Q: What surface of the target, a bacterial peptidase A2 domain-containing protein, does this minibinder cover? Here are the sequences.

Target: MGETMGTFYGKCKIENPADRTRSAVIPKLLIDTGSEFTWVSERTLERLGIQREKKDVSFVLANGQHVTRSVGFAIIRLDKYFTIDEVVFAEPGDLSLLGARTLEGLNLTIDPGRRRLVAAGPLPAASPTSQRLTSALHPTPKKPRAGKRRL

Starting binder: ESRRVRRYRENLRLFARLVRRARRRGRRSLRAILAAFREFLAAILRRVPESDRRPLRREFRRALA

A: The binder's two helices lie across the target's strands around Phe73 and Ile84, a helical stretch around Glu104, and neighboring loops. All structures and binding changes here are computed, not measured in a laboratory. Each design is compared with the parent sequence, the best one so far.

Q: Does R47W make this a weaker binder of the target?

A: No, it is predicted to be stronger. In the binder's second helix, Arg47 touches the target's Asn107 and forms a backbone hydrogen bond with its Leu123. Trp47 loses that bond but rests against the target's Tyr81, Leu106 and Asn107, where its broad ring probably buries more nonpolar surface. This design becomes the parent sequence.

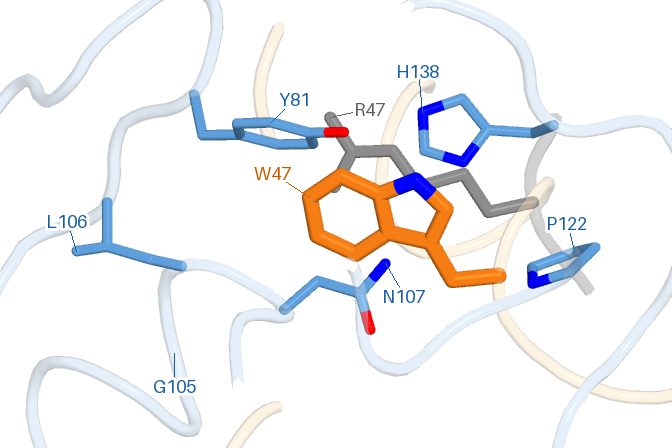
R47W near the target's Tyr81, Leu106 and Asn107, with the old side chain gray, the new one orange and target residues blue. Dashes in these pictures mark polar contacts in a single prediction; some don't hold up in repeat predictions, and the text doesn't count them.

Q: If R21E and W47T went in, would the complex be more or less stable?

A: Much less stable, the prediction says. The binder's Arg21, in the first helix, loses its salt bridge to the target's Glu53, and little Thr47 keeps none of the tryptophan's contacts. Either loss could matter, and this design cannot separate them.

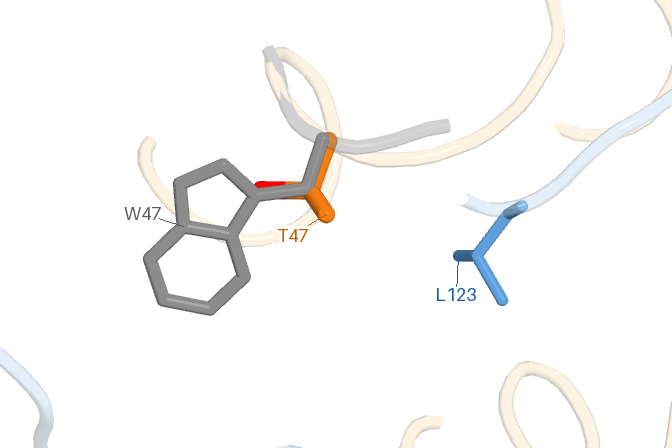
W47T beside the target's Leu123, with the old binder laid onto the new pose.

Q: Is binding preserved in the R7D variant?

A: No, predicted binding drops sharply. The binder's Arg7, in the first helix, forms a salt bridge with the target's Glu104, despite lying near the target's positive Arg101. Asp7 still touches Arg101 but brings a negative charge near Glu104, and the pose shifts. Pairing with Glu104 seems to be the more valuable role.

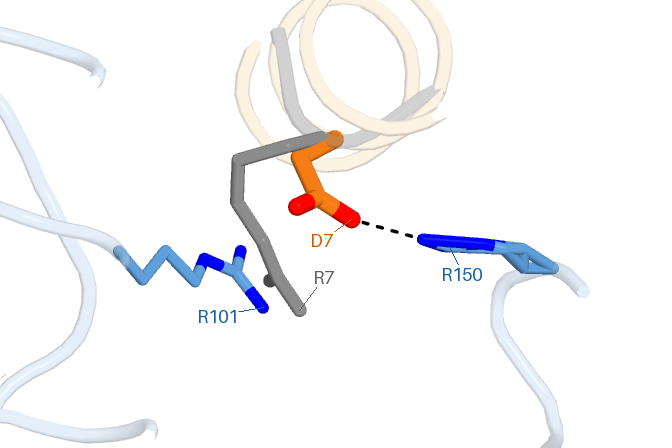
R7D with the target's Arg101 and Arg150.

Q: Would swapping the parent sequence for the E39L and F40E variant improve our hit?

A: No, it is a large predicted setback. In the parent's second helix, Glu39 lies against the target's Phe82, and Phe40 against its Phe82 and Thr83. The variant cannot be placed reliably, so its contacts are unknown. Putting a charge where a ring meets the target may be costly, but neither replacement is isolated.

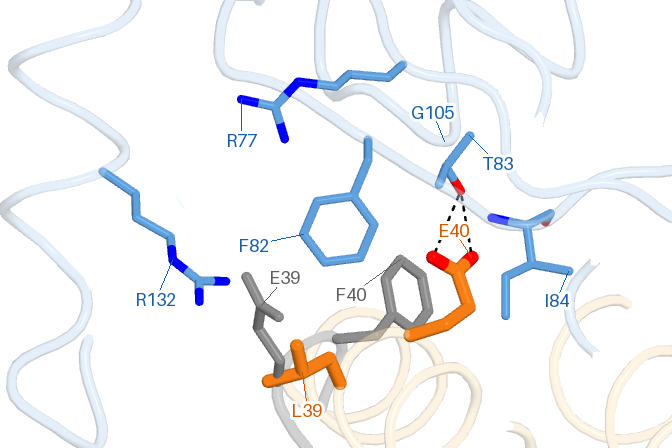
F40E and E39L near the target's Phe82, Thr83 and Ile84.

Q: Does F40Q weaken binding?

A: Yes, greatly, in the prediction. Like the phenylalanine, the binder's Gln40 touches the target's Phe82 and Thr83, and it adds a hydrogen bond to Thr83. Meanwhile, the binder's Trp47 loses the target's Tyr81. The polar bond apparently cannot make up for the aromatic ring.

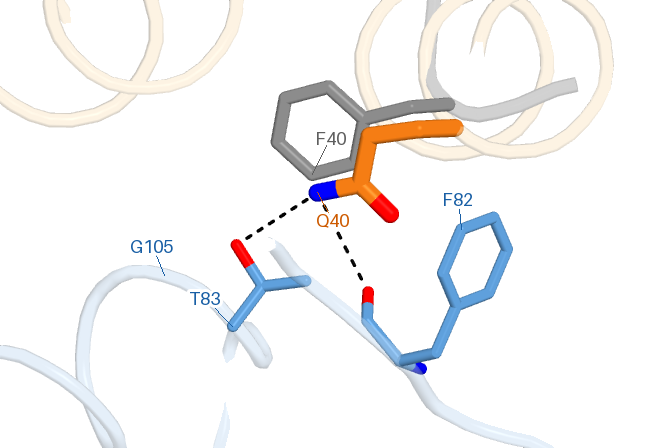
F40Q with the target's Phe82, Thr83 and Gly105.

Q: With L14N, would the complex be more or less stable?

A: Less stable, as modelled. The binder's Leu14, midway along the first helix, nestles against the target's Phe73, Ile84 and Asp85. Asn14 keeps only Phe73, and the pose shifts. A polar amide probably suits this largely greasy spot poorly.

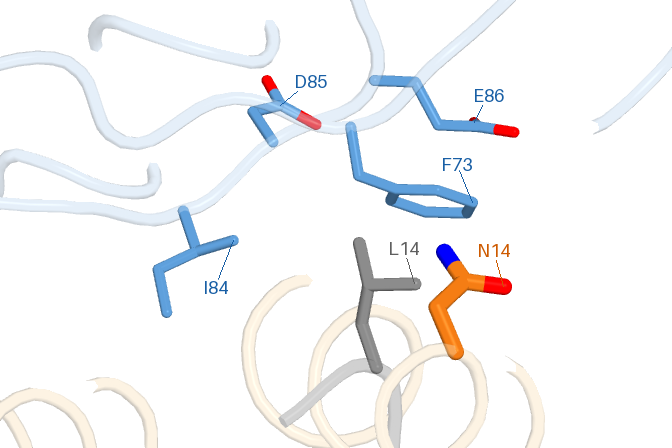
L14N with the target's Phe73, Ile84, Asp85 and Glu86.

Q: Is binding preserved with R4F and R17A?

A: No, it is predicted to fall steeply. In the binder's first helix, Arg4 hydrogen-bonds to the target's Asn107, whereas Phe4 merely touches it. The binder's Arg17 leans on the target's Phe73, a contact Ala17 lacks. The pose also shifts, and the cost cannot be assigned to either replacement.

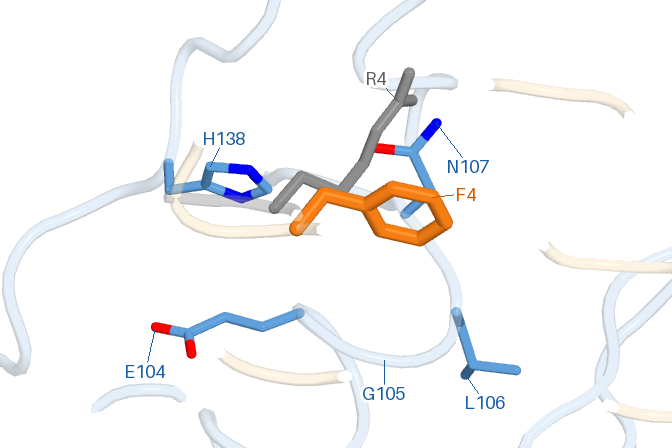
R4F near the target's Glu104, Leu106 and Asn107.

Q: Would moving to R46P improve our hit?

A: No, it is a lateral change in the prediction. The binder's Arg46, late in the second helix, only grazes the target's Pro122 and His138, and Pro46 has no lasting contact. The pose shifts, but there may be little to lose here, even with a helix-disrupting proline. The parent sequence stays.

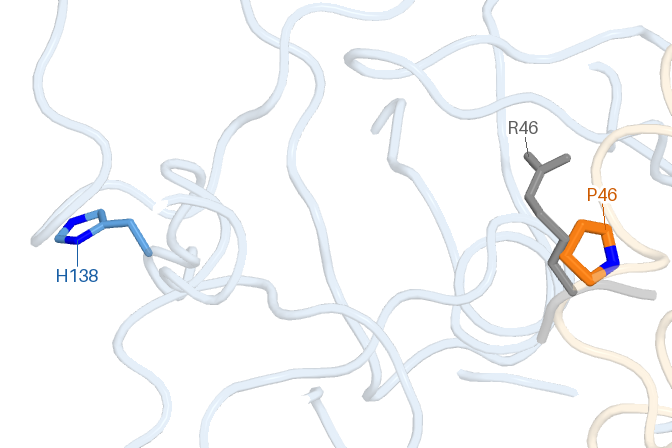
R46P with the target's His138.

Q: Does E39Y make the binder weaker?

A: Yes, it is predicted to be far weaker. The binder's Tyr39 touches the target's Phe82, as Glu39 does, but the binder adopts a different pose. An aromatic neighbor for Phe82 sounds attractive, yet local chemistry says little once the whole arrangement changes.

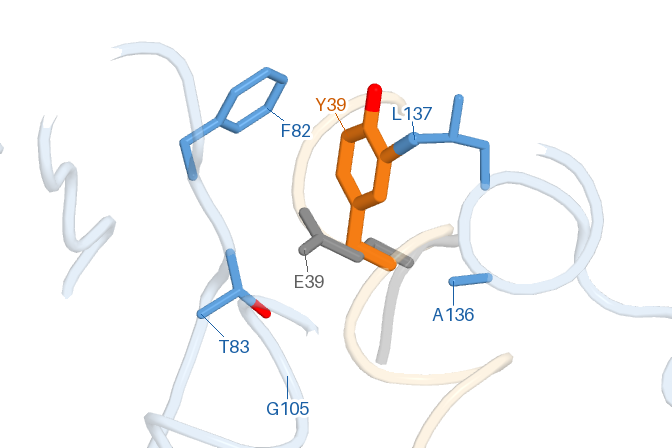
E39Y near the target's Phe82, Thr83 and Leu137.

Q: If E39W went in, would the complex be more or less stable?

A: The modelled complex is much less stable. The binder's Trp39 keeps the glutamate's contact with the target's Phe82 and also reaches its Leu123, again in a different pose. Touching more of the target need not mean fitting it better.

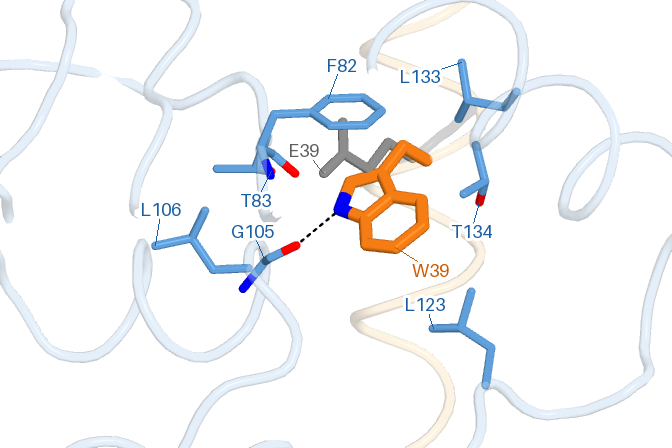
E39W near the target's Phe82, Leu106 and Leu123.

Q: Is binding preserved in the F15M variant?

A: No, predicted binding is greatly reduced. The binder's Phe15, in the first helix, sits against the target's Ile84, while Met15 makes no consistent contact. The binder's Phe37 now touches Ile84, without rescuing the design. A flexible methionine may fill this space less well than a rigid ring.

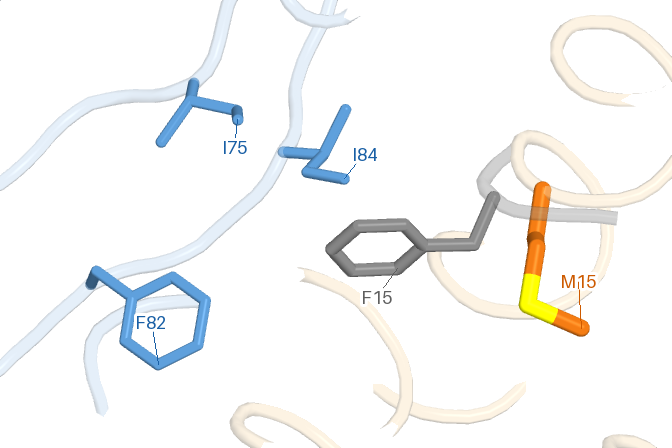
F15M with the target's Ile75, Phe82 and Ile84.

Q: Would swapping in E39V improve our hit?

A: No, a major setback is predicted. The binder's Val39 retains the target's Phe82 and adds its Leu137, once more in a different pose. Valine is small, so bulk alone cannot explain the results here. Glutamate may help favor the parent's arrangement, though the contacts do not show how.

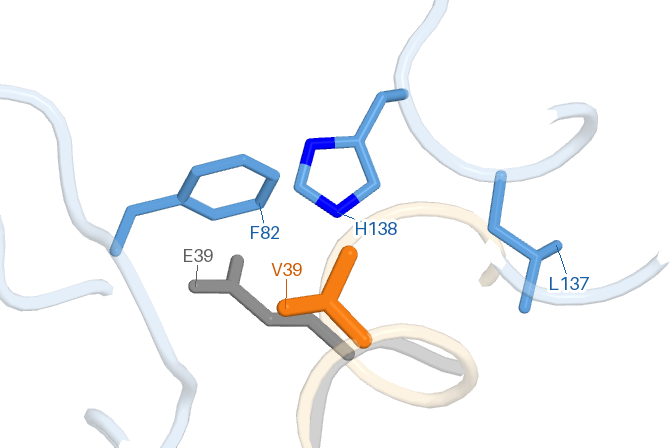
E39V with the target's Phe82, Leu137 and His138.

Q: Does R21Y weaken the binder?

A: Yes, markedly, by prediction. The binder's Tyr21 touches the target's Glu53 but cannot form the arginine's salt bridge. The pose shifts, and the binder's Leu14 loses the target's Ile84. Together with the design containing R21E, this suggests that a positive charge here helps position the first helix.

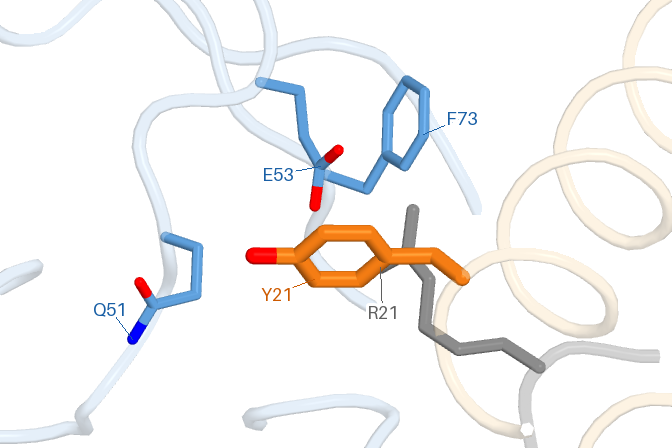
R21Y with the target's Gln51, Glu53 and Phe73.

Q: With F15M and E39Q together, would the complex be more or less stable?

A: Less stable, as computed. In a shifted pose, the binder's Met15 touches the target's Phe73 rather than the Ile84 that Phe15 meets, while Gln39 keeps the glutamate's contact with the target's Phe82. The drop is milder than with F15M alone, for reasons the contacts leave unclear.

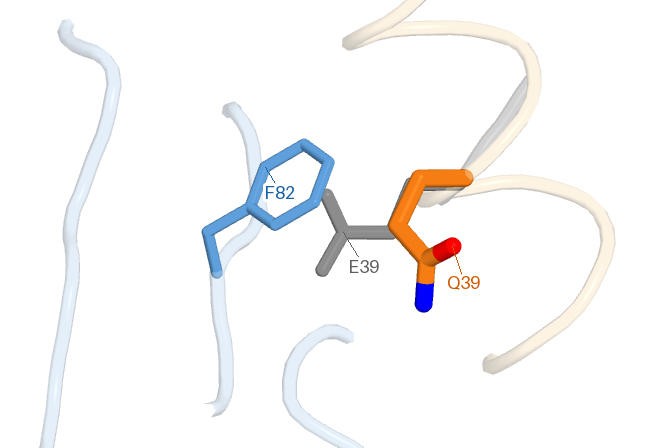
E39Q with the target's Phe82.

Q: Is binding preserved with Y8L?

A: No, it is heavily reduced in the prediction. The binder's Tyr8, in the first helix, lies over the target's Gly105 and hydrogen-bonds to its Asn107. Leu8 does neither, and the pose shifts. Glycine leaves room for a flat ring to approach the backbone, and leucine probably lacks the necessary shape and reach.

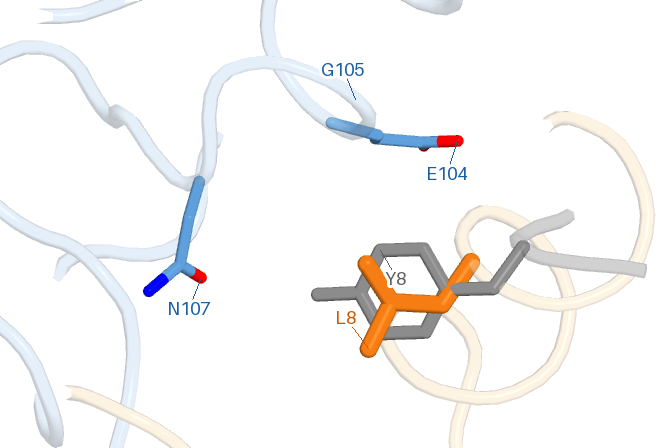
Y8L with the target's Glu104, Gly105 and Asn107.

Q: Would swapping the parent sequence for the A43Q variant improve our hit?

A: Yes, an improvement is predicted. The binder's Ala43, in the second helix, has no lasting contact. Gln43 reaches the target's Tyr81 and hydrogen-bonds to the backbone of its Phe82. The longer amide apparently satisfies a polar group on the strand without sacrificing an existing contact. This becomes the parent sequence, with Trp47 retained.

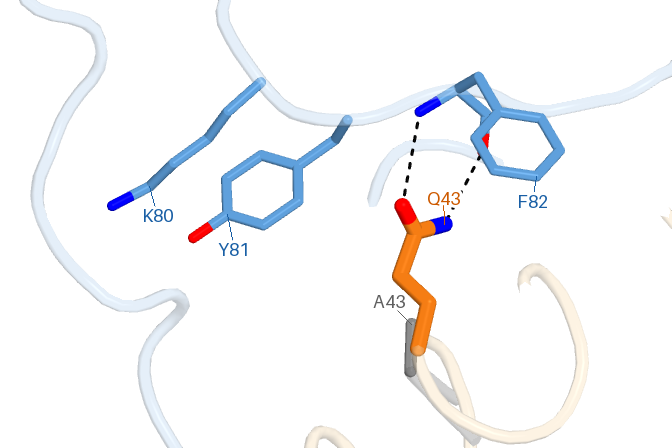
A43Q with the target's Lys80, Tyr81 and Phe82.

Q: Do L14I and A32V make the binder weaker?

A: No, predicted binding is stronger. The binder's Ile14 keeps the leucine's contacts with the target's Phe73, Ile84 and Asp85. In the second helix, Ala32 only brushes the target's Arg20, whereas Val32 meets its Ala18, as the binder's Ile33 now does too. A closer fit to that loop may help, but neither replacement can be credited alone. Both join the parent sequence.

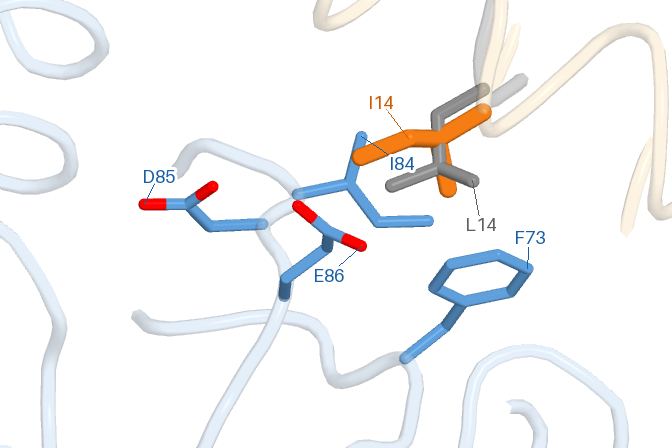
L14I with the target's Phe73, Ile84, Asp85 and Glu86.

Q: If I14V and F40M went in, would the complex be more or less stable?

A: Far less stable, the prediction indicates. The binder's shorter Val14 keeps the target's Phe73 and Ile84 but loses its Asp85. The binder's Met40 keeps the target's Phe82 and Thr83 and adds its Ile84. Both remain hydrophobic, so size or shape may matter, though either replacement could be responsible.

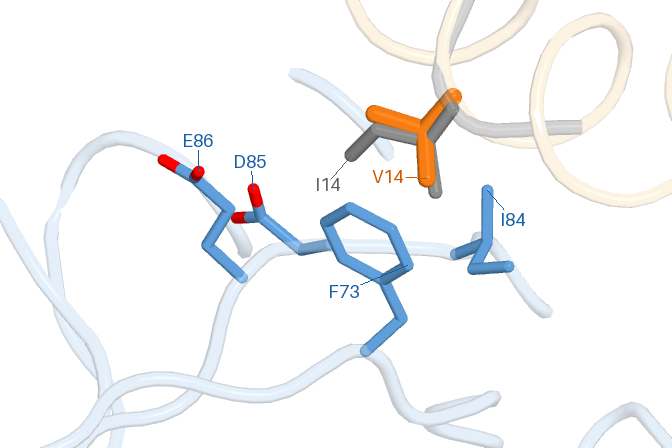
I14V with the target's Phe73, Ile84, Asp85 and Glu86.

Q: Is binding preserved in the V32T variant?

A: Yes, it is essentially preserved in the prediction. The binder's Thr32 touches the target's Ala18 just as Val32 does. Their similar branched shapes may matter more here than polarity. The parent sequence keeps valine.

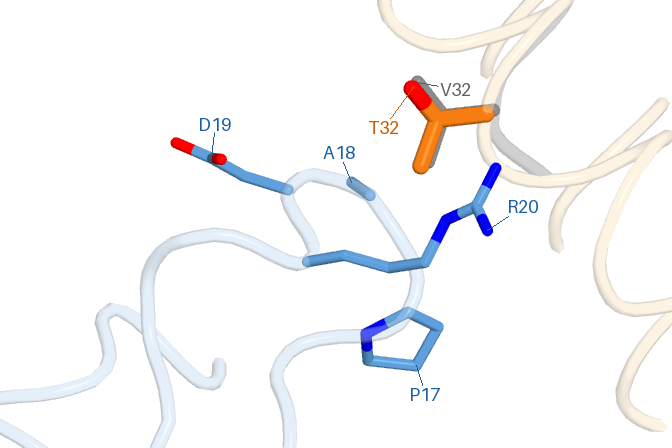
V32T with the target's Pro17, Ala18, Asp19 and Arg20.

Q: Which design is best overall?

A: The one carrying L14I, A32V, A43Q and R47W. It is predicted to bind far better than the starting binder, with a confidently modelled interface.

Its sequence: ESRRVRRYRENLRIFARLVRRARRRGRRSLRVILAAFREFLAQILRWVPESDRRPLRREFRRALA

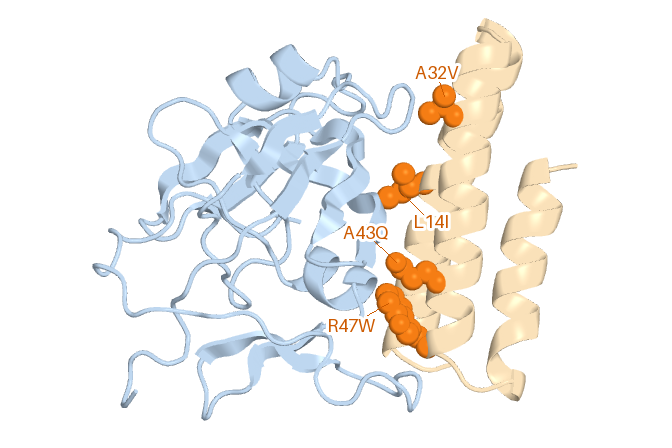
The whole final complex, with the target pale blue, the binder pale orange and side chains that differ from the start as orange spheres.

Q: What does this target want from a binder?

A: The predictions favor well-fitted hydrophobic side chains against its strands: the binder's Ile14 or Leu14 at the target's Phe73 and Ile84, Phe15 at Ile84, and Phe40 at Phe82 and Thr83. They also favor the binder's Tyr8 over the target's Gly105, and Trp47 against its Tyr81, Leu106 and Asn107.

Among polar side chains, they favor the binder's Arg7 and Arg21 opposite the target's Glu104 and Glu53, and Gln43 reaching the backbone of the target's Phe82. Valine or threonine serves at binder position 32, and position 46 tolerates even proline.

They disfavor removing those positive charges, putting polar amides at binder positions 14 or 40, trading the rings at 8 and 15 for non-aromatic chains, and placing hydrophobic side chains at 39, where no design improves on glutamate.